Interviewer: What is the target?

Designer: A putative nucleic-acid-binding protein from Pleurocapsales, possibly just one domain of it. The site combines helical faces with neighbouring loops.

Interviewer: The target sequence is MIGLDTNVVVRYLTRDDETQWQKAVDLINQSESCFLCNVVLCEIFWVLKGKPYRYSQTEIMETLELMLQSPKFDFENRSIAYQAIAATKQGKADFADYLIGTVNHHHGATHTVTFDRKLKNVKRFTVLD

The starting minibinder, with two helices against that site, is DELRKKRFKKIKKVLLVEIKFDELLKEAKKKFPDPDNSSPEEKEKYKKEYEELKKEFKKALEEIFKQ

How certain is what follows?

Designer: Every structure and outcome is a model's prediction, plausible but unverified by measurement.

Interviewer: What about V14I, in the binder's first helix?

Designer: V14 rests against target Y12 and L13. The variant is predicted to bind worse. Isoleucine keeps both partners, but binder I11 shifts from target T14 to T63, so the extra bulk may disturb nearby packing.

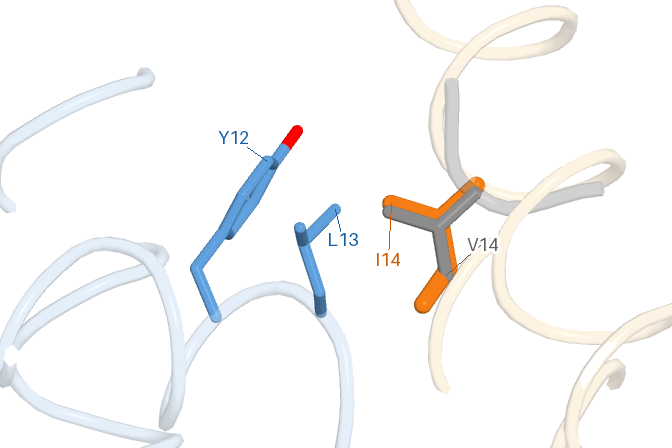
V14I beside target Y12 and L13, with the old side chain gray, the new one orange and target residues blue. Each close-up shows one of several predicted models, with close polar atoms joined by dashes; a bond that most other predictions lack is treated as absent in the text.

Interviewer: And F8Y, earlier in that helix?

Designer: F8 lies against target Y55 and E59. Predicted binding is about unchanged. Tyrosine keeps that packing and hydrogen-bonds to target E62 and the E59 backbone, perhaps only repaying the water it displaces.

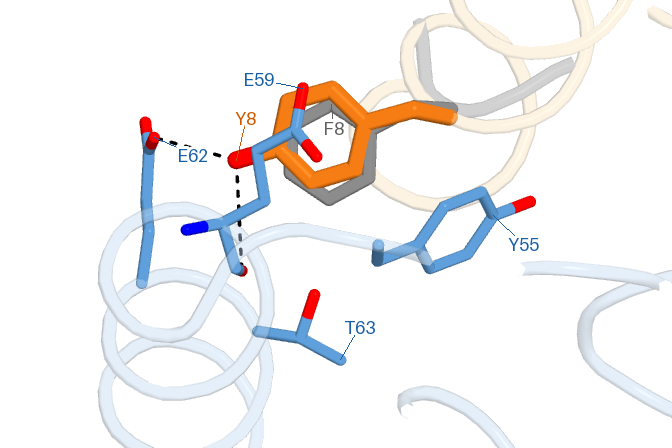
F8Y with target Y55, E59 and E62.

Interviewer: What does F65Y do in the second helix?

Designer: F65 nestles against target T14, R15 and W21. The modelled interface deteriorates sharply, leaving no reliable placement for the binder. A hydroxyl at the ring's tip may be hard to accommodate here.

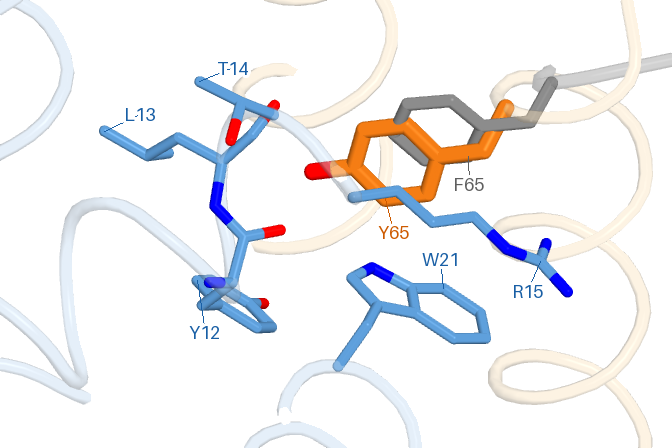
F65Y, laid onto the earlier pose, with target T14, R15 and W21.

Interviewer: How about K12Y?

Designer: In the first helix, K12 forms a salt bridge with target E62 and touches L66. This replacement is expected to hurt. Tyrosine still reaches L66 but loses the charge pair, the likely cost.

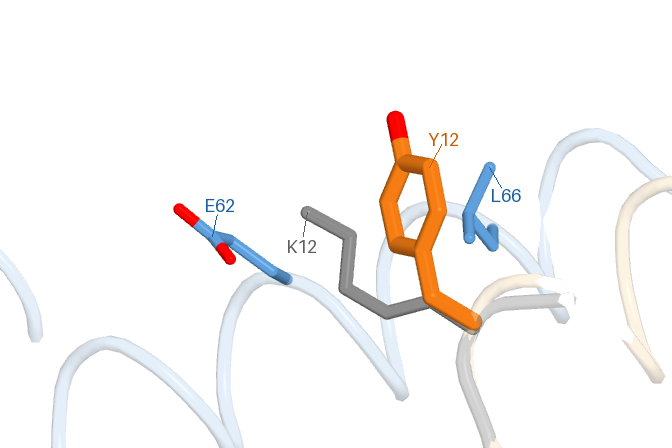
K12Y with target E62 and L66.

Interviewer: And F8M?

Designer: It replaces the ring lying on target Y55 and E59. Predicted binding holds roughly level. Methionine covers both, suggesting that a ring is optional. The starting design remains the running best.

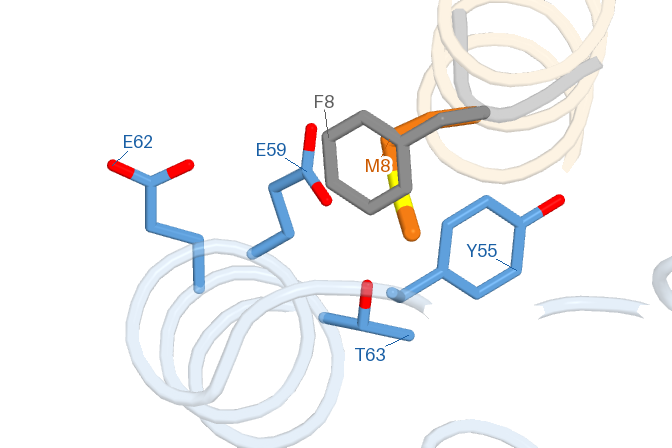
F8M with target Y55 and E59.

Interviewer: What happens with R7Q+E18Q+K54F+E62P?

Designer: In the first helix, R7 grazes the target and E18 hydrogen-bonds to its S70. In the second, K54 meets target N29, while E62 engages target R15, W21 and Q22. The variant is expected to be a weaker binder. Q18 bonds to target Y12 and N29 instead, F54 hardly reaches N29, and P62 keeps only W21. Lost polar contacts and a helix-straining proline could both contribute.

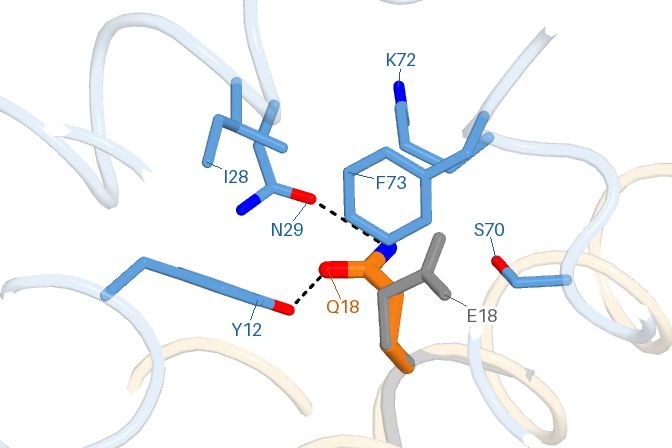
E18Q with target Y12, N29, S70 and K72.

Interviewer: And F8H+I11R+L15V+E18M?

Designer: These line the first helix: F8 on target Y55, I11 on L13, T14 and Y55, L15 on L13, T63, L66 and M67, and E18 on S70. The variant is predicted to bind far worse, with no dependable pose. Adding charge and shortening leucine may spoil the hydrophobic centre, though neither is tested alone.

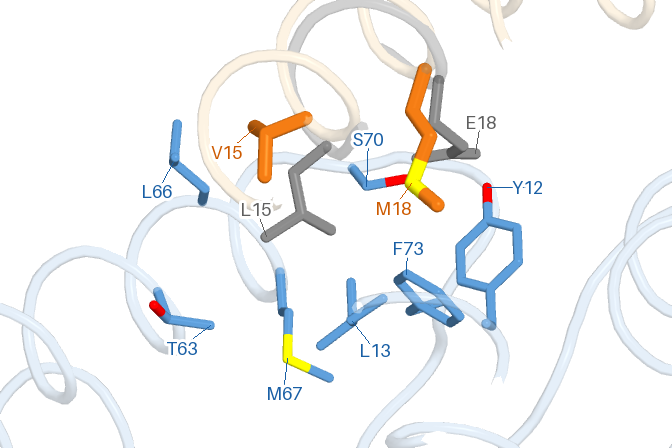
E18M+L15V, laid onto the earlier pose, with target L13, L66, M67 and S70.

Interviewer: What about F8R?

Designer: Again the outgoing ring covers target Y55 and E59. This is expected to hurt badly. Arginine gains a salt bridge to E59 and a hydrogen bond to the target's R54 backbone, but these may not repay partly burying its charge.

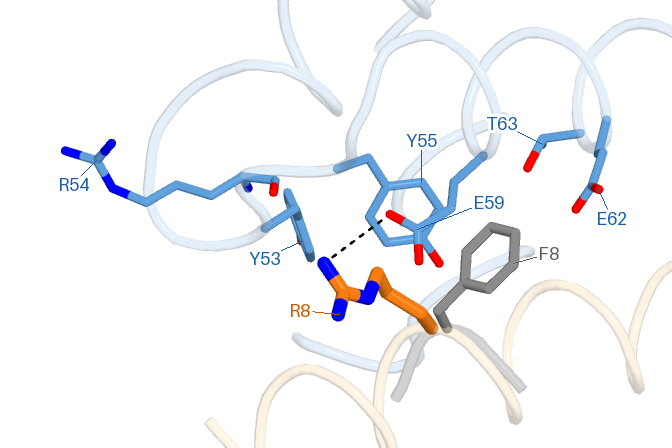
F8R with target R54, Y55 and E59.

Interviewer: And R7Q+D22V+K29N+F65E?

Designer: R7 is peripheral. Further along the first helix, D22 touches target P71 and K72, and K29 pairs with target E32. F65 sits on target T14, R15 and W21. The modelled interface deteriorates severely, and no pose is trustworthy. Trading that ring for a charge is one plausible cause.

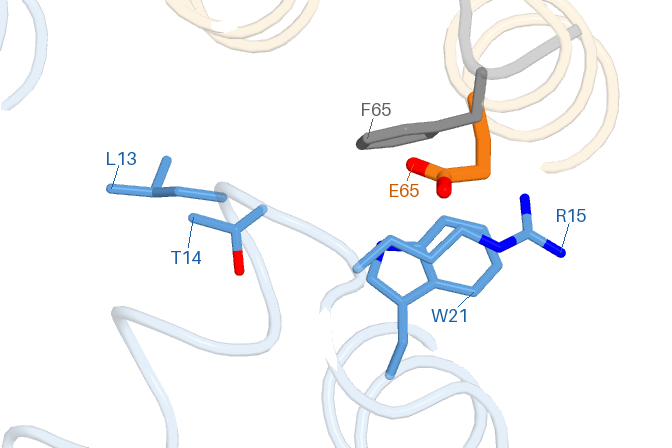
F65E, laid onto the earlier pose, with target T14, R15 and W21.

Interviewer: How does I11L+L15A+K29I+F65L fare?

Designer: I11 and L15 share target L13, K29 pairs with target E32, and F65 meets target W21. The variant is expected to be a much weaker binder. Its placement is uncertain, but shrinking side chains on both helices could leave gaps.

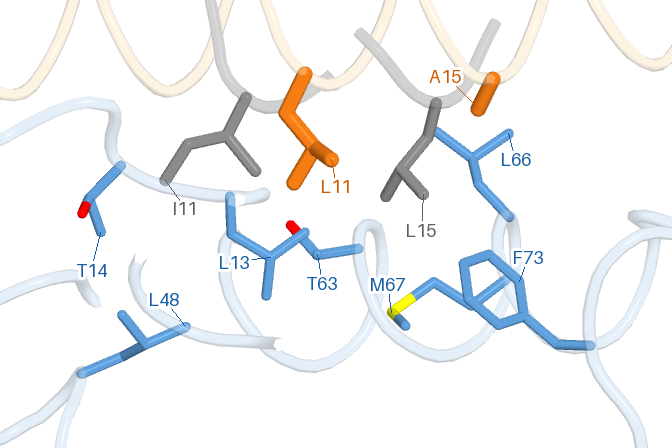
I11L+L15A with target L13, T14, L66 and M67.

Interviewer: What about K26Y?

Designer: K26, late in the first helix, touches target P71. Predicted binding barely moves. Tyrosine finds no lasting partner, so that contact seems dispensable.

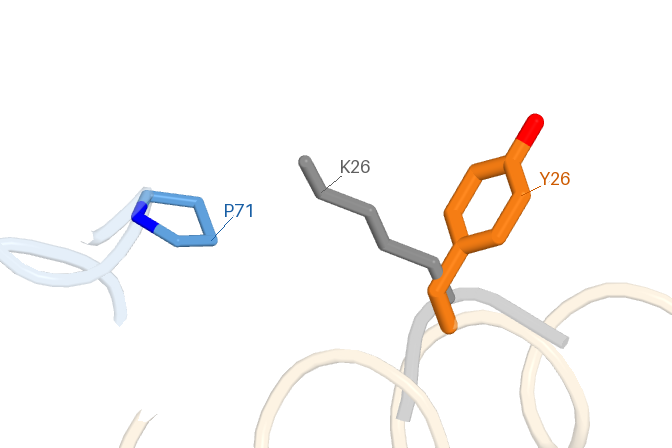
K26Y with target P71.

Interviewer: And F8K?

Designer: Phenylalanine again gives up its place on target Y55 and E59. The variant is predicted to bind worse. Lysine touches both and pairs with E59, while binder L15 loses target T63. As with arginine, a charge seems less suitable than uncharged bulk.

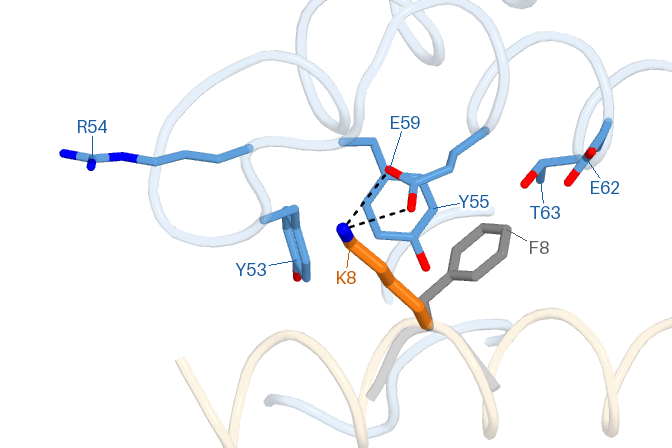
F8K with target Y55, E59 and T63.

Interviewer: What does R7K+F8M+K54R+F65W do?

Designer: R7 skims target D16, F8 covers Y55 and E59, K54 meets N29, and F65 rests on T14, R15 and W21. The modelled interface improves, making this the running best. K7 pairs with target D16 and bonds to the T14 backbone. Binder R54 adds a hydrogen bond to target N29, M8 and W65 retain their predecessors' partners, and binder E18 gains target Y12 and F73. The added polar contacts and larger ring may help, but credit cannot be assigned, and F8M alone is neutral.

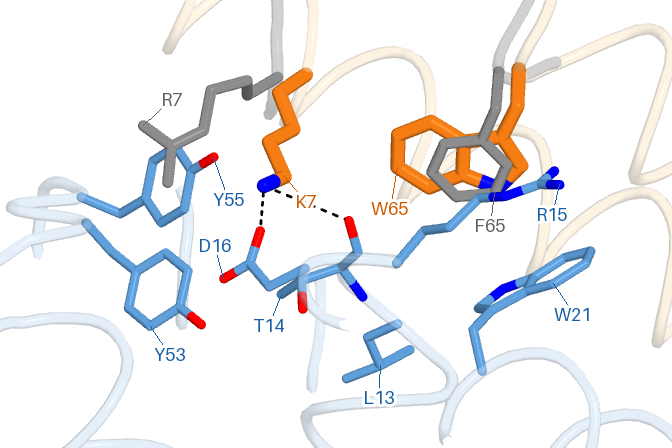
F65W+R7K with target T14, R15, D16 and W21.

Interviewer: From there, what about D22W+R54H+K58H+E62Y?

Designer: Binder D22 now pairs with target K72, R54 bonds to N29, K58 pairs with D26, and E62 with R15. The variant is predicted to bind much worse. W22 packs against target N29, P71 and K72, but H54 scarcely reaches N29 and three salt bridges vanish. Weakening the second helix's polar grip may be responsible.

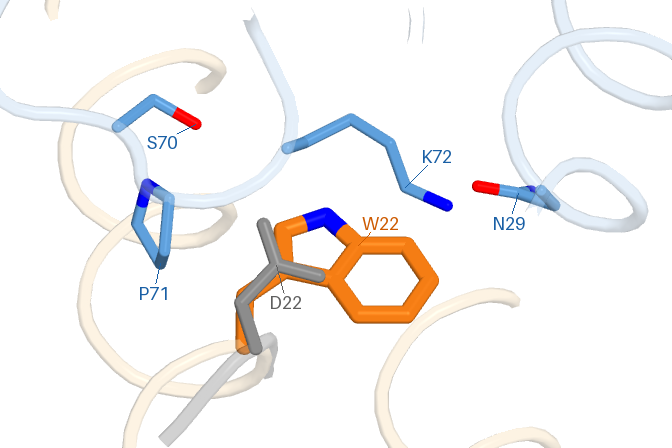
D22W with target N29, P71 and K72.

Interviewer: And E18M+F21T+D22Q+W65E?

Designer: Binder E18 bonds to target Y12 and S70, F21 brushes N29, D22 pairs with K72, and W65 covers T14, R15 and W21. Together these replacements are expected to hurt greatly. M18 packs without hydrogen bonds, T21 loses touch, binder Q22 lacks the salt bridge, and E65 retains only target R15. Lost aromatic packing probably contributes.

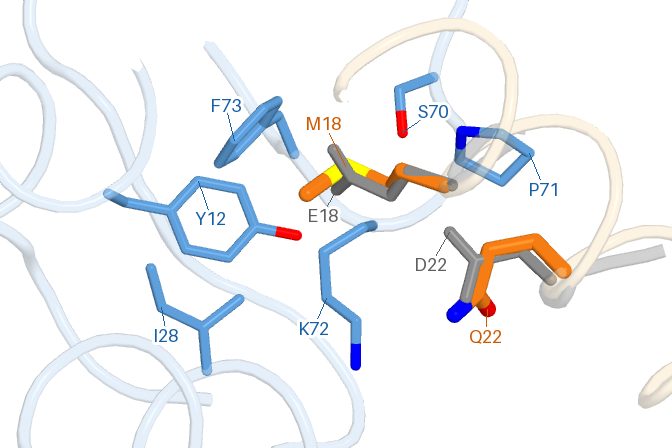
E18M+D22Q with target Y12, S70, P71 and K72.

Interviewer: What about D22M?

Designer: D22 touches target P71 and holds K72 through a salt bridge and a hydrogen bond to its backbone. The variant is expected to be a stronger binder and becomes the running best. Methionine gives up both polar links but keeps the packing. Its flexible, nonpolar chain may better suit the proline ring and lysine's hydrocarbon stem.

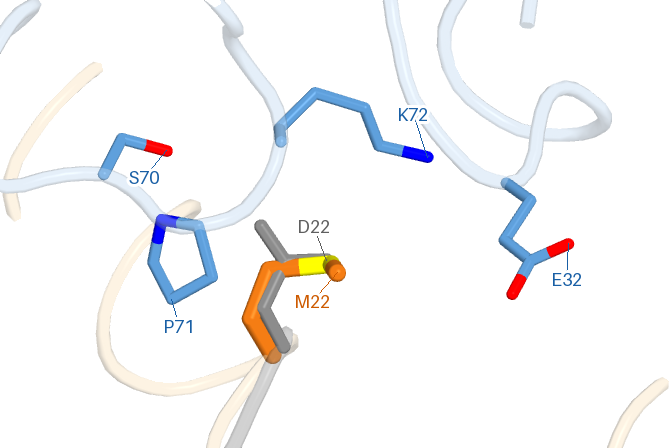
D22M with target P71 and K72.

Interviewer: And K7P+I19K+F21T+K29R?

Designer: Binder K7 pairs with target D16, I19 lies on Q69 and S70, and F21 and K29 graze N29 and E32, respectively. The modelled interface deteriorates markedly. P7 loses the salt bridge, K19 hardly touches the target, and T21 and R29 have no stable partners. Proline may also distort the first helix, though the causes cannot be separated.

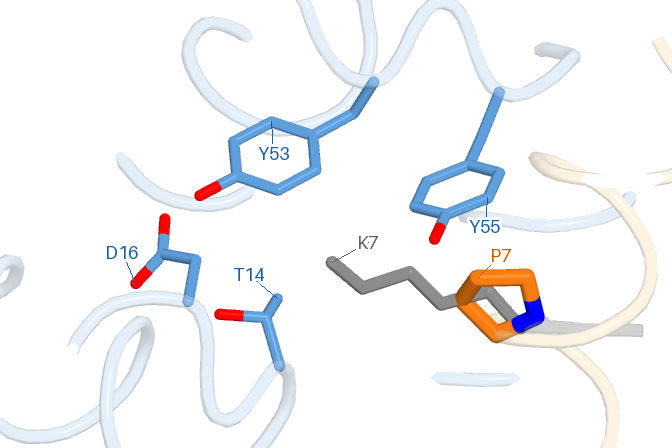
K7P with target T14, D16 and Y55.

Interviewer: Which design is best overall?

Designer: The one carrying R7K+F8M+D22M+K54R+F65W. It is predicted to bind far better than the start, with a confidently modelled interface.

Its sequence is DELRKKKMKKIKKVLLVEIKFMELLKEAKKKFPDPDNSSPEEKEKYKKEYEELRKEFKKALEEIWKQ

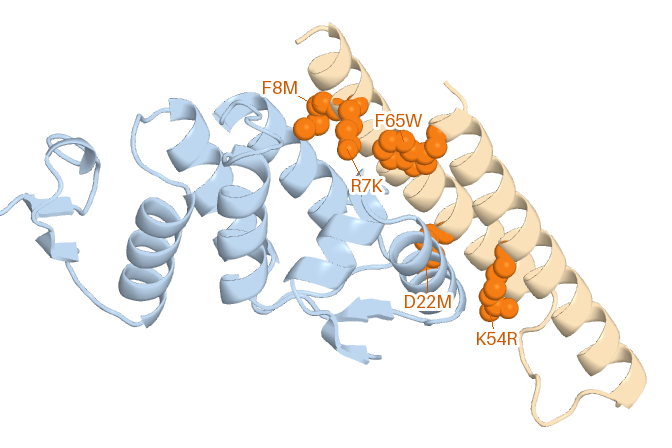
The final complex, with the target pale blue, the binder pale orange and side chains differing from the start as orange spheres.

Interviewer: What does this target want from a binder?

Designer: The predictions favor a hydrophobic centre, with binder I11, V14 and L15 against target Y12, L13, L66 and M67, and binder L61 and a phenylalanine or tryptophan at 65 against target W21. They favor uncharged bulk at binder position 8, and methionine at 22 against target P71 and K72.

Around that centre, the best model pairs binder K7, K12, K58 and E62 with target D16, E62, D26 and R15, respectively, while binder E18 and R54 supply hydrogen bonds.

The predictions argue against positive charge at binder position 8, isoleucine at 14, and tyrosine at 12 or 65. Less certainly, since these come only in combinations, they disfavor helix prolines and smaller or charged side chains in the hydrophobic centre.